The target was the nitroimidazol reductase NimA-like FMN-containing flavoprotein (pyridoxamine 5'-phosphate oxidase superfamily) from Actinomycetes.

Target sequence: MTSGSLDVIDVGECYELLASHEVGRIGVNAEHFPLIIPVNYGMDGRTIVIRTHPGTTLTAAAHANVTFEVDEIDRTTRSGWSVLVRGLAEEVGAEHRADLVARTHAAGVAPWAPGEHGNWLRIIPQEVTGRRIVPGRLPWGVDERAYL

Starting minibinder sequence: GIDVDLEQLGPNRLLVRSTLEIGDEEYYLRFLVEQSNPEPGTEYEQKFNTVVENDDSDEDASVDVKVRYEDGELELISLEVETDNGEETYEAQ

All structures and binding outcomes described here were predicted by computation, and none was measured.

The first candidate changed the binder's P to D at position 38, N to D at position 49 and T to D at position 50. P38 sat in a loop with no stable target contact. On strand 4, N49 grazed target P125, Q126 and E127, while T50 hydrogen-bonded to the backbone of P125 and rested against Q126. Following these changes, the binder was predicted to bind far less tightly than the starting design, which stayed the best design so far. No reliable complex emerged. Adjacent negative charges may have been costly to bury against the target's strand, but no single change could be blamed.

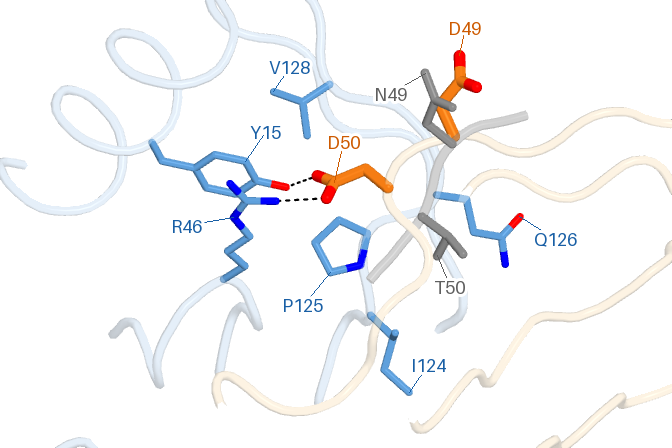
T to D at position 50 and N to D at position 49 near target I124, P125 and Q126, with old side chains gray, new ones orange and target residues blue. Only one of the repeated predictions is pictured each time, with dashes for its possible hydrogen bonds; the discussion ignores those that don't recur across predictions.

The next candidate combined R to N at position 13, R to G at position 30 and F to H at position 48. Binder R13, on strand 2, hydrogen-bonded to the backbone of target H63, and binder F48 lay against target Q126. Binder R30, on strand 3, covered target L88, E90 and I124 and formed a salt bridge with E90, close to the like-charged R122. Introducing these changes greatly decreased the predicted affinity. The binder could not be placed with confidence, possibly because shorter side chains gave up several supports at once.

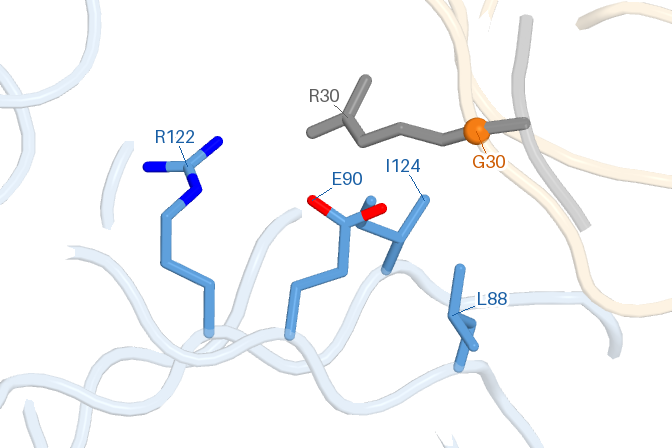
R to G at position 30, with target L88, E90, R122 and I124.

A single change, F to M at position 48, replaced the strand 4 ring that lay against target Q126. The computed binding call was a large loss. With no dependable bound structure, there were no new contacts to explain it. Flexible methionine may have held this site less well than a rigid ring, at least within the starting sequence.

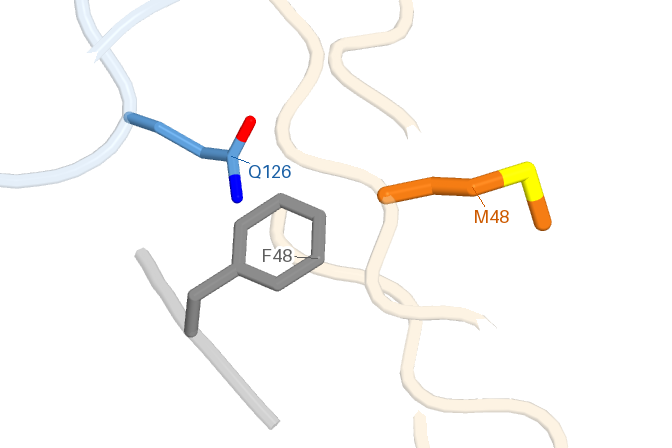
F to M at position 48 beside target Q126, overlaid on the earlier design's pose.

Another candidate carried R to M at position 30, L to R at position 32 and D to W at position 58. Binder R30 paired with target E90. Binder L32, also on strand 3, nestled against target A64 and N65, with its backbone hydrogen-bonded to N65. Binder D58, on strand 5, hydrogen-bonded to the backbone of target R46. Following these changes, the binder was expected to bind far less tightly. Its placement was uncertain. Removing charges that complemented the target while adding bulk elsewhere could have spoiled the fit.

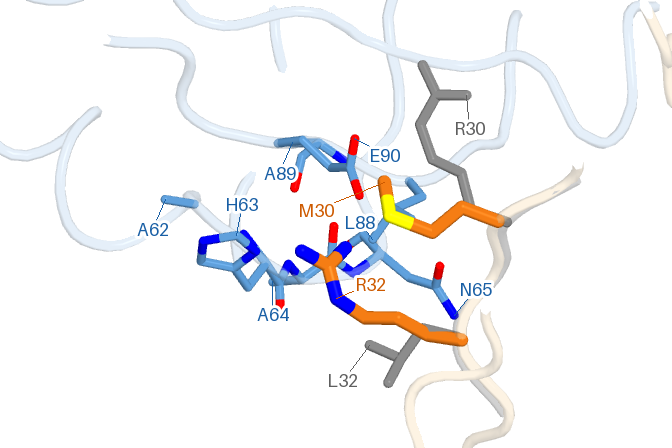
R to M at position 30 and L to R at position 32, overlaid on the earlier pose near target A64, N65, L88 and E90.

Next came Q to E at position 35, in a loop, with L to F at position 74 and E to V at position 75, on strand 6. None of the old residues consistently touched the target. Introducing these changes left the predicted affinity about the same, and the starting design was kept. The new residues also stayed off the interface. Elsewhere, binder Y28 met target R97, and binder E53 and N54 hydrogen-bonded to target T47 and R103 respectively, without evident benefit.

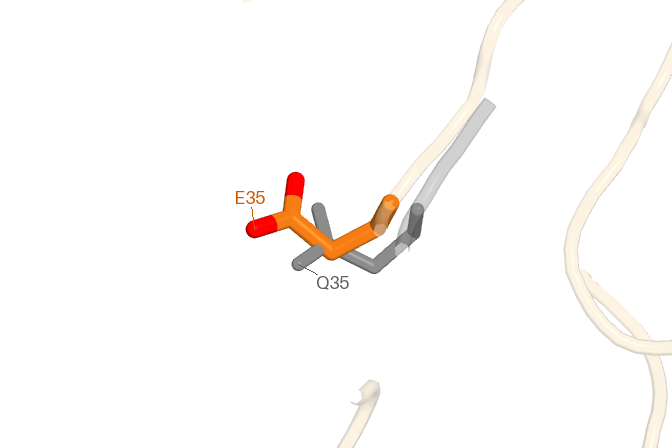
Q to E at position 35, with no target residue close enough to draw.

The following candidate changed S to A at position 18, a strand 2 site with no lasting target contact. The computed binding call was essentially no change, so the candidate was set aside. Alanine found no partner on the target either, and the serine hydroxyl appeared dispensable.

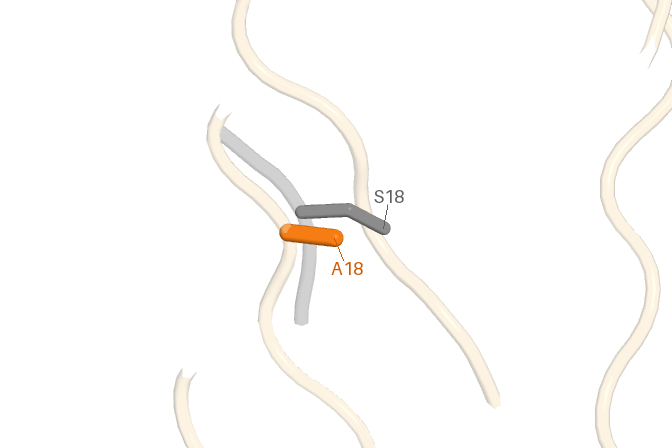
S to A at position 18, with no target residue nearby.

On strand 5, D to V at position 60 replaced an aspartate that formed a salt bridge with target R46. Following this change, the binder was predicted to bind far more tightly, and it became the best design so far. The valine only brushed R46, but the backbone of binder D55 gained a hydrogen bond to target R103. Binder E53 gained one to target T47, while also nearing the like-charged D44. Valine favors β-strands much more than aspartate does, so it may have steadied this region, outweighing the lost salt bridge.

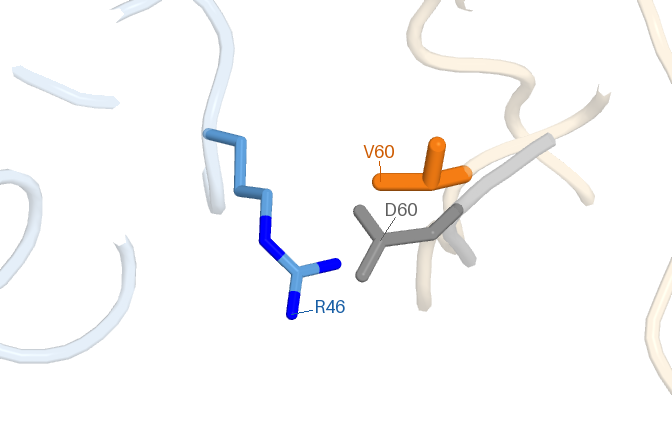
D to V at position 60, beside target R46.

Built on the V60 design, the next candidate had D to G at position 24, T to S at position 50 and A to G at position 92. Binder D24 and A92 were loop residues without regular target contact, while T50 hydrogen-bonded to the backbone of target P125. Introducing these changes left the modelled affinity roughly unchanged, and the candidate was not kept. The glycines did not engage the target, binder S50 only skimmed target I124, P125 and Q126, and binder E53 no longer lay near target D44. The threonine's hydrogen bond therefore seemed inessential.

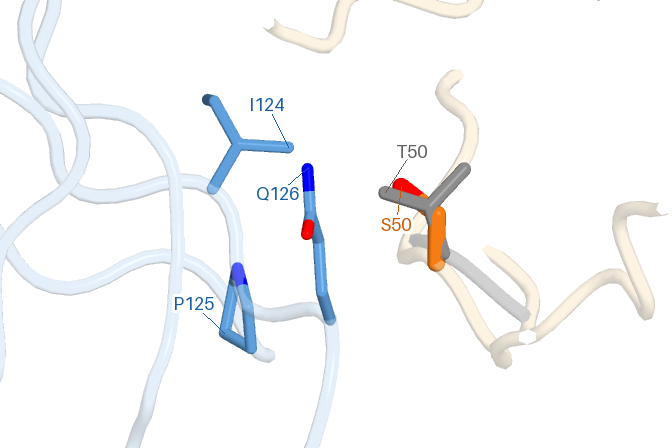
T to S at position 50, with target I124, P125 and Q126.

Another candidate brought together S to A at position 18, F to M at position 48 and T to S at position 50. Binder S18 was off the interface, F48 leaned on target Q126, and T50 bonded to the backbone of target P125. The computed binding call was a gain, and all three changes joined V60 in the best design so far.

Binder M48 still lay against target Q126, and S50 touched the target only lightly. Binder N49 gained a backbone-to-backbone hydrogen bond with Q126, and binder R30 gained packing against target L88, although the hydrogen bonds from binder E53 and D55 disappeared. Closer pairing of strand 4 with the target's strand was a plausible cause. Each change had appeared earlier without benefit, and M48 alone had been a large predicted loss, so the gain apparently depended on the combination or on the presence of V60.

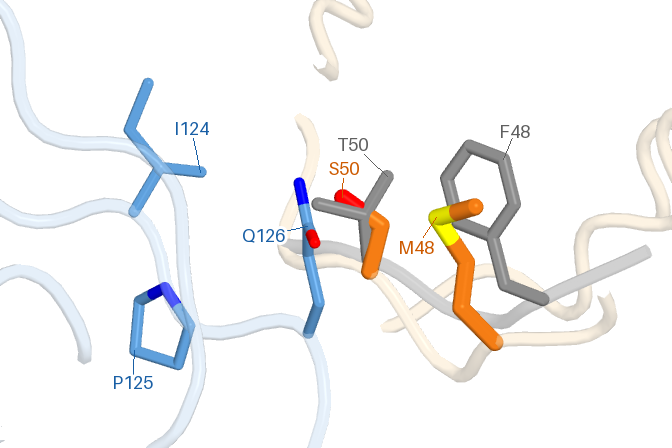
T to S at position 50 and F to M at position 48, with target I124, P125 and Q126.

On that design, E to P at position 53 replaced a strand 4 glutamate that formed a salt bridge with target R103. Following this change, the binder was expected to bind far less tightly. Proline made no stable contact, and the binder shifted. Its F31 and L32 now engaged target Q126 and its N49 met target E127, but its R30 left target L88, and its V51 lost both packing against target R46 and backbone pairing with P125. Proline lacks a charge and a backbone NH, so it probably distorted the strand as well as removing the salt bridge.

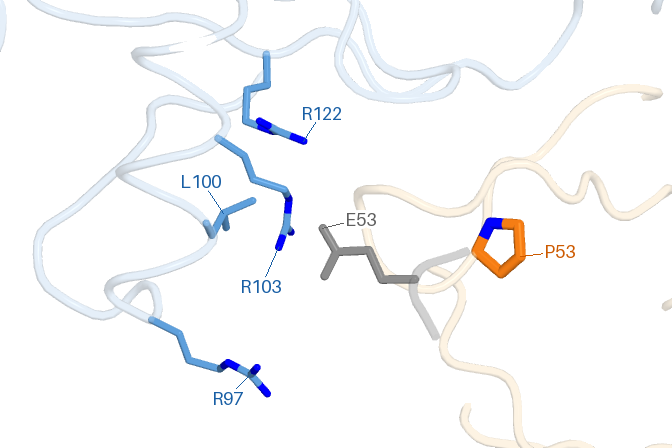
E to P at position 53, with target R97, L100, R103 and R122.

The next candidate changed D to E at position 3, M to F at position 48 and V to D at position 60. Binder D3, on strand 1, had no regular target partner, while M48 and V60 rested against target Q126 and R46 respectively. Introducing these changes sharply decreased the predicted affinity. Binder E3 stayed free, F48 met target Q126, D60 regained its salt bridge with target R46, and L15 reached target L88. However, binder D58 lost its own salt bridge and backbone hydrogen bond to R46, and binder N49 lost its pairing with Q126. The two aspartates may have competed for one arginine, though the change at position 60 was not isolated here.

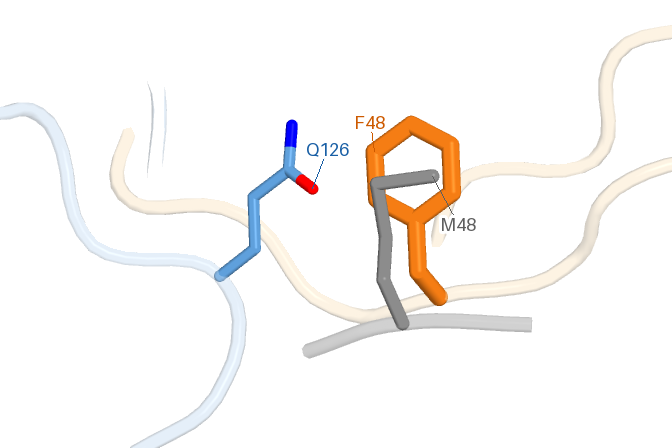
M to F at position 48, beside target Q126.

The change V to M at position 51 altered a strand 4 residue that fitted against target R46 and P125 and shared a backbone hydrogen bond with P125. The computed binding call was a large loss. Methionine preserved the backbone bond, but its side chain lay against target T47 and I124 instead. This suggested that the space by R46 and P125 suited a short, branched side chain, and that being hydrophobic was not enough.

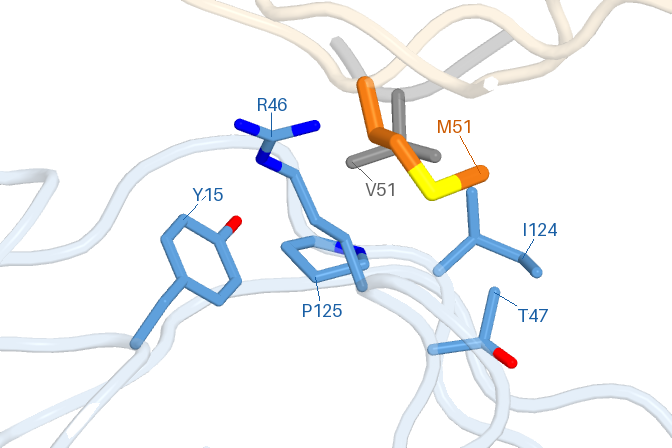
V to M at position 51, with target Y15, R46, T47, I124 and P125.

Another candidate combined R to K at position 30, N to S at position 49 and V to E at position 60. Binder R30 spanned target L88, E90 and I124, N49 paired with the backbone of target Q126, and V60 lay against target R46. Following these changes, the binder was predicted to bind much less tightly. Lysine kept the L88 contact and the E90 salt bridge but missed I124, serine kept the backbone pairing, and glutamate met target V11 instead of R46. Binder F31 and L32 picked up contacts with target Q126 and L88 respectively. An acid at position 60 was again a likely contributor, though the other changes could have mattered too.

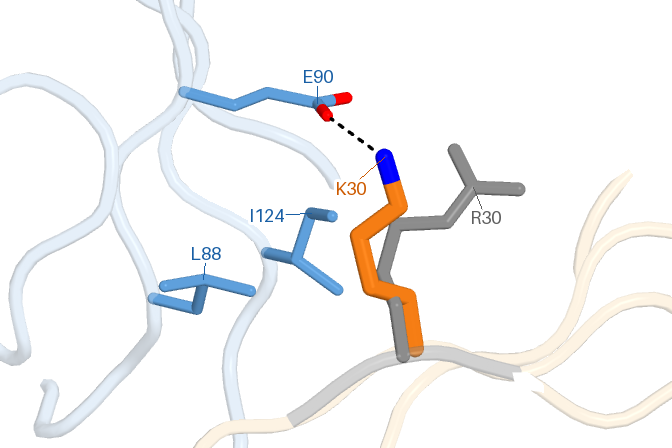
R to K at position 30, with target L88, E90 and I124.

On its own, R to H at position 30 replaced the arginine that lay across target L88 and I124 and formed a salt bridge with E90. Introducing this change left the predicted affinity about the same, so arginine stayed. Histidine sat against L88 and E90 and hydrogen-bonded to E90, while binder L15 gained contact with L88. Packing plus a polar bond to E90 apparently served as well as the salt bridge.

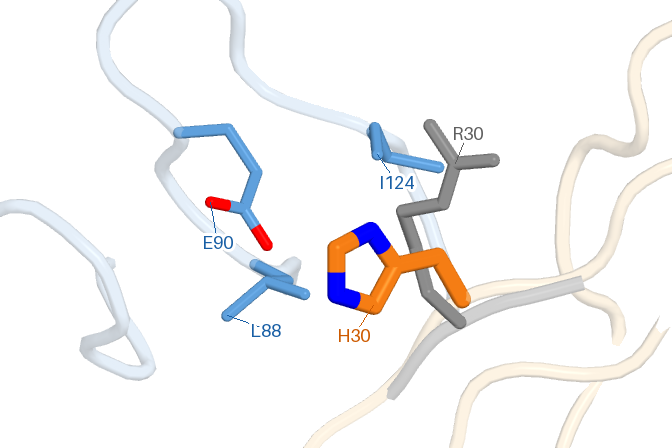
R to H at position 30, with target L88, E90 and I124.

The next candidate changed R to V at position 68, a strand 5 site with no persistent target contact. The computed binding call was a large loss. No trustworthy complex was obtained, and the contacts did not explain why. An effect on the binder's own fold was one possibility.

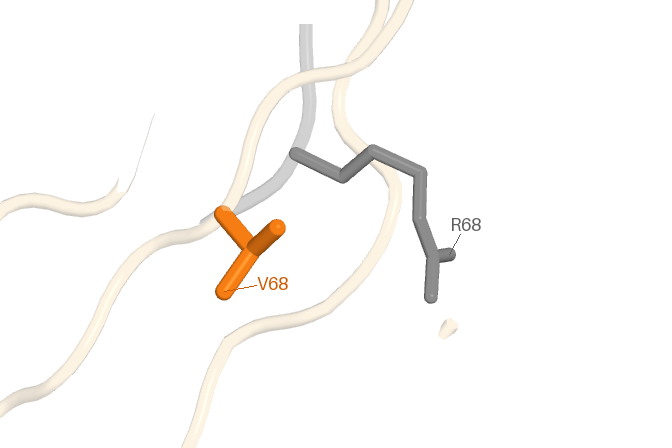
R to V at position 68, overlaid on the earlier pose with no target residue nearby.

A further candidate carried L to T at position 32, N to T at position 49 and V to Q at position 60. Binder L32 touched target A64 and N65, N49 paired with the backbone of target Q126, and V60 rested on target R46. Following these changes, the binder was expected to bind far less tightly. Its bound position was unresolved. Making two hydrophobic contact residues polar may have weakened the packing, but the individual effects could not be separated.

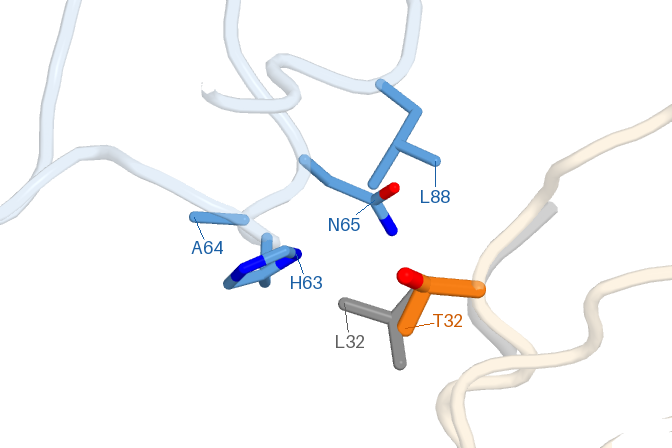
L to T at position 32, with target H63, A64, N65 and L88.

Another candidate had R to Y at position 30, F to H at position 31 and D to Y at position 58. Binder R30 covered target L88, E90 and I124, and its neighbor F31 grazed target L88 and Q126. Binder D58 sat against target G45 and R46, holding R46 through hydrogen bonds and a salt bridge. Introducing these changes greatly decreased the predicted affinity. No convincing bound arrangement emerged. Tyrosine could reproduce neither salt bridge and may have crowded both sites.

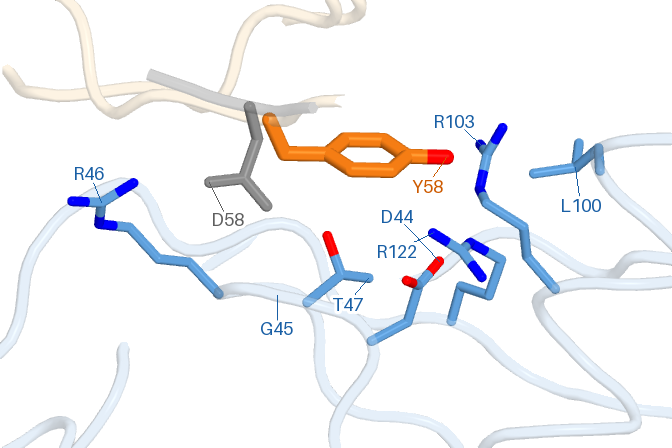
D to Y at position 58, overlaid on the earlier pose near target D44, G45, R46 and T47.

The best design overall carried S to A at position 18, F to M at position 48, T to S at position 50 and D to V at position 60. It was predicted to bind far more tightly than the starting design, with a confidently modelled interface.

Final sequence: GIDVDLEQLGPNRLLVRATLEIGDEEYYLRFLVEQSNPEPGTEYEQKMNSVVENDDSDEVASVDVKVRYEDGELELISLEVETDNGEETYEAQ

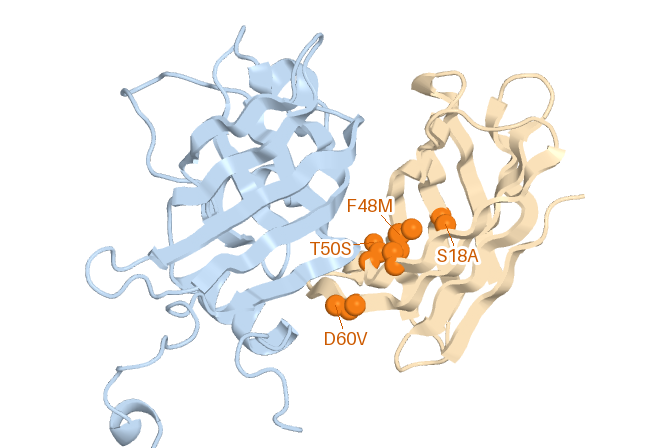
The whole final complex, with the target pale blue, the binder pale orange and side chains that differ from the start as orange spheres.

The predictions favored a binder whose strand 4 paired with the target's backbone, through binder N49 to target Q126 and binder V51 to target P125. Around target R46, they favored compact valines at binder positions 51 and 60, with an aspartate at position 58 supplying the charge. Binder E53 provided an acid for target R103. Methionine at position 48 and serine at position 50 were favored only together, alongside A18 and V60. Position 30 suited arginine or histidine, each able to cover target L88 and bond to E90. The best design also retained L32 against target A64 and N65, and R13 bonded to target H63, though neither was varied alone.

The predictions argued against an acid at position 60, even one forming a salt bridge, and against methionine at position 51, proline at position 53 and valine at position 68 outside the interface. Less certainly, because they came in combinations, they also disfavored aspartates at positions 49 and 50, polar replacements at position 32 and aromatic side chains at position 58.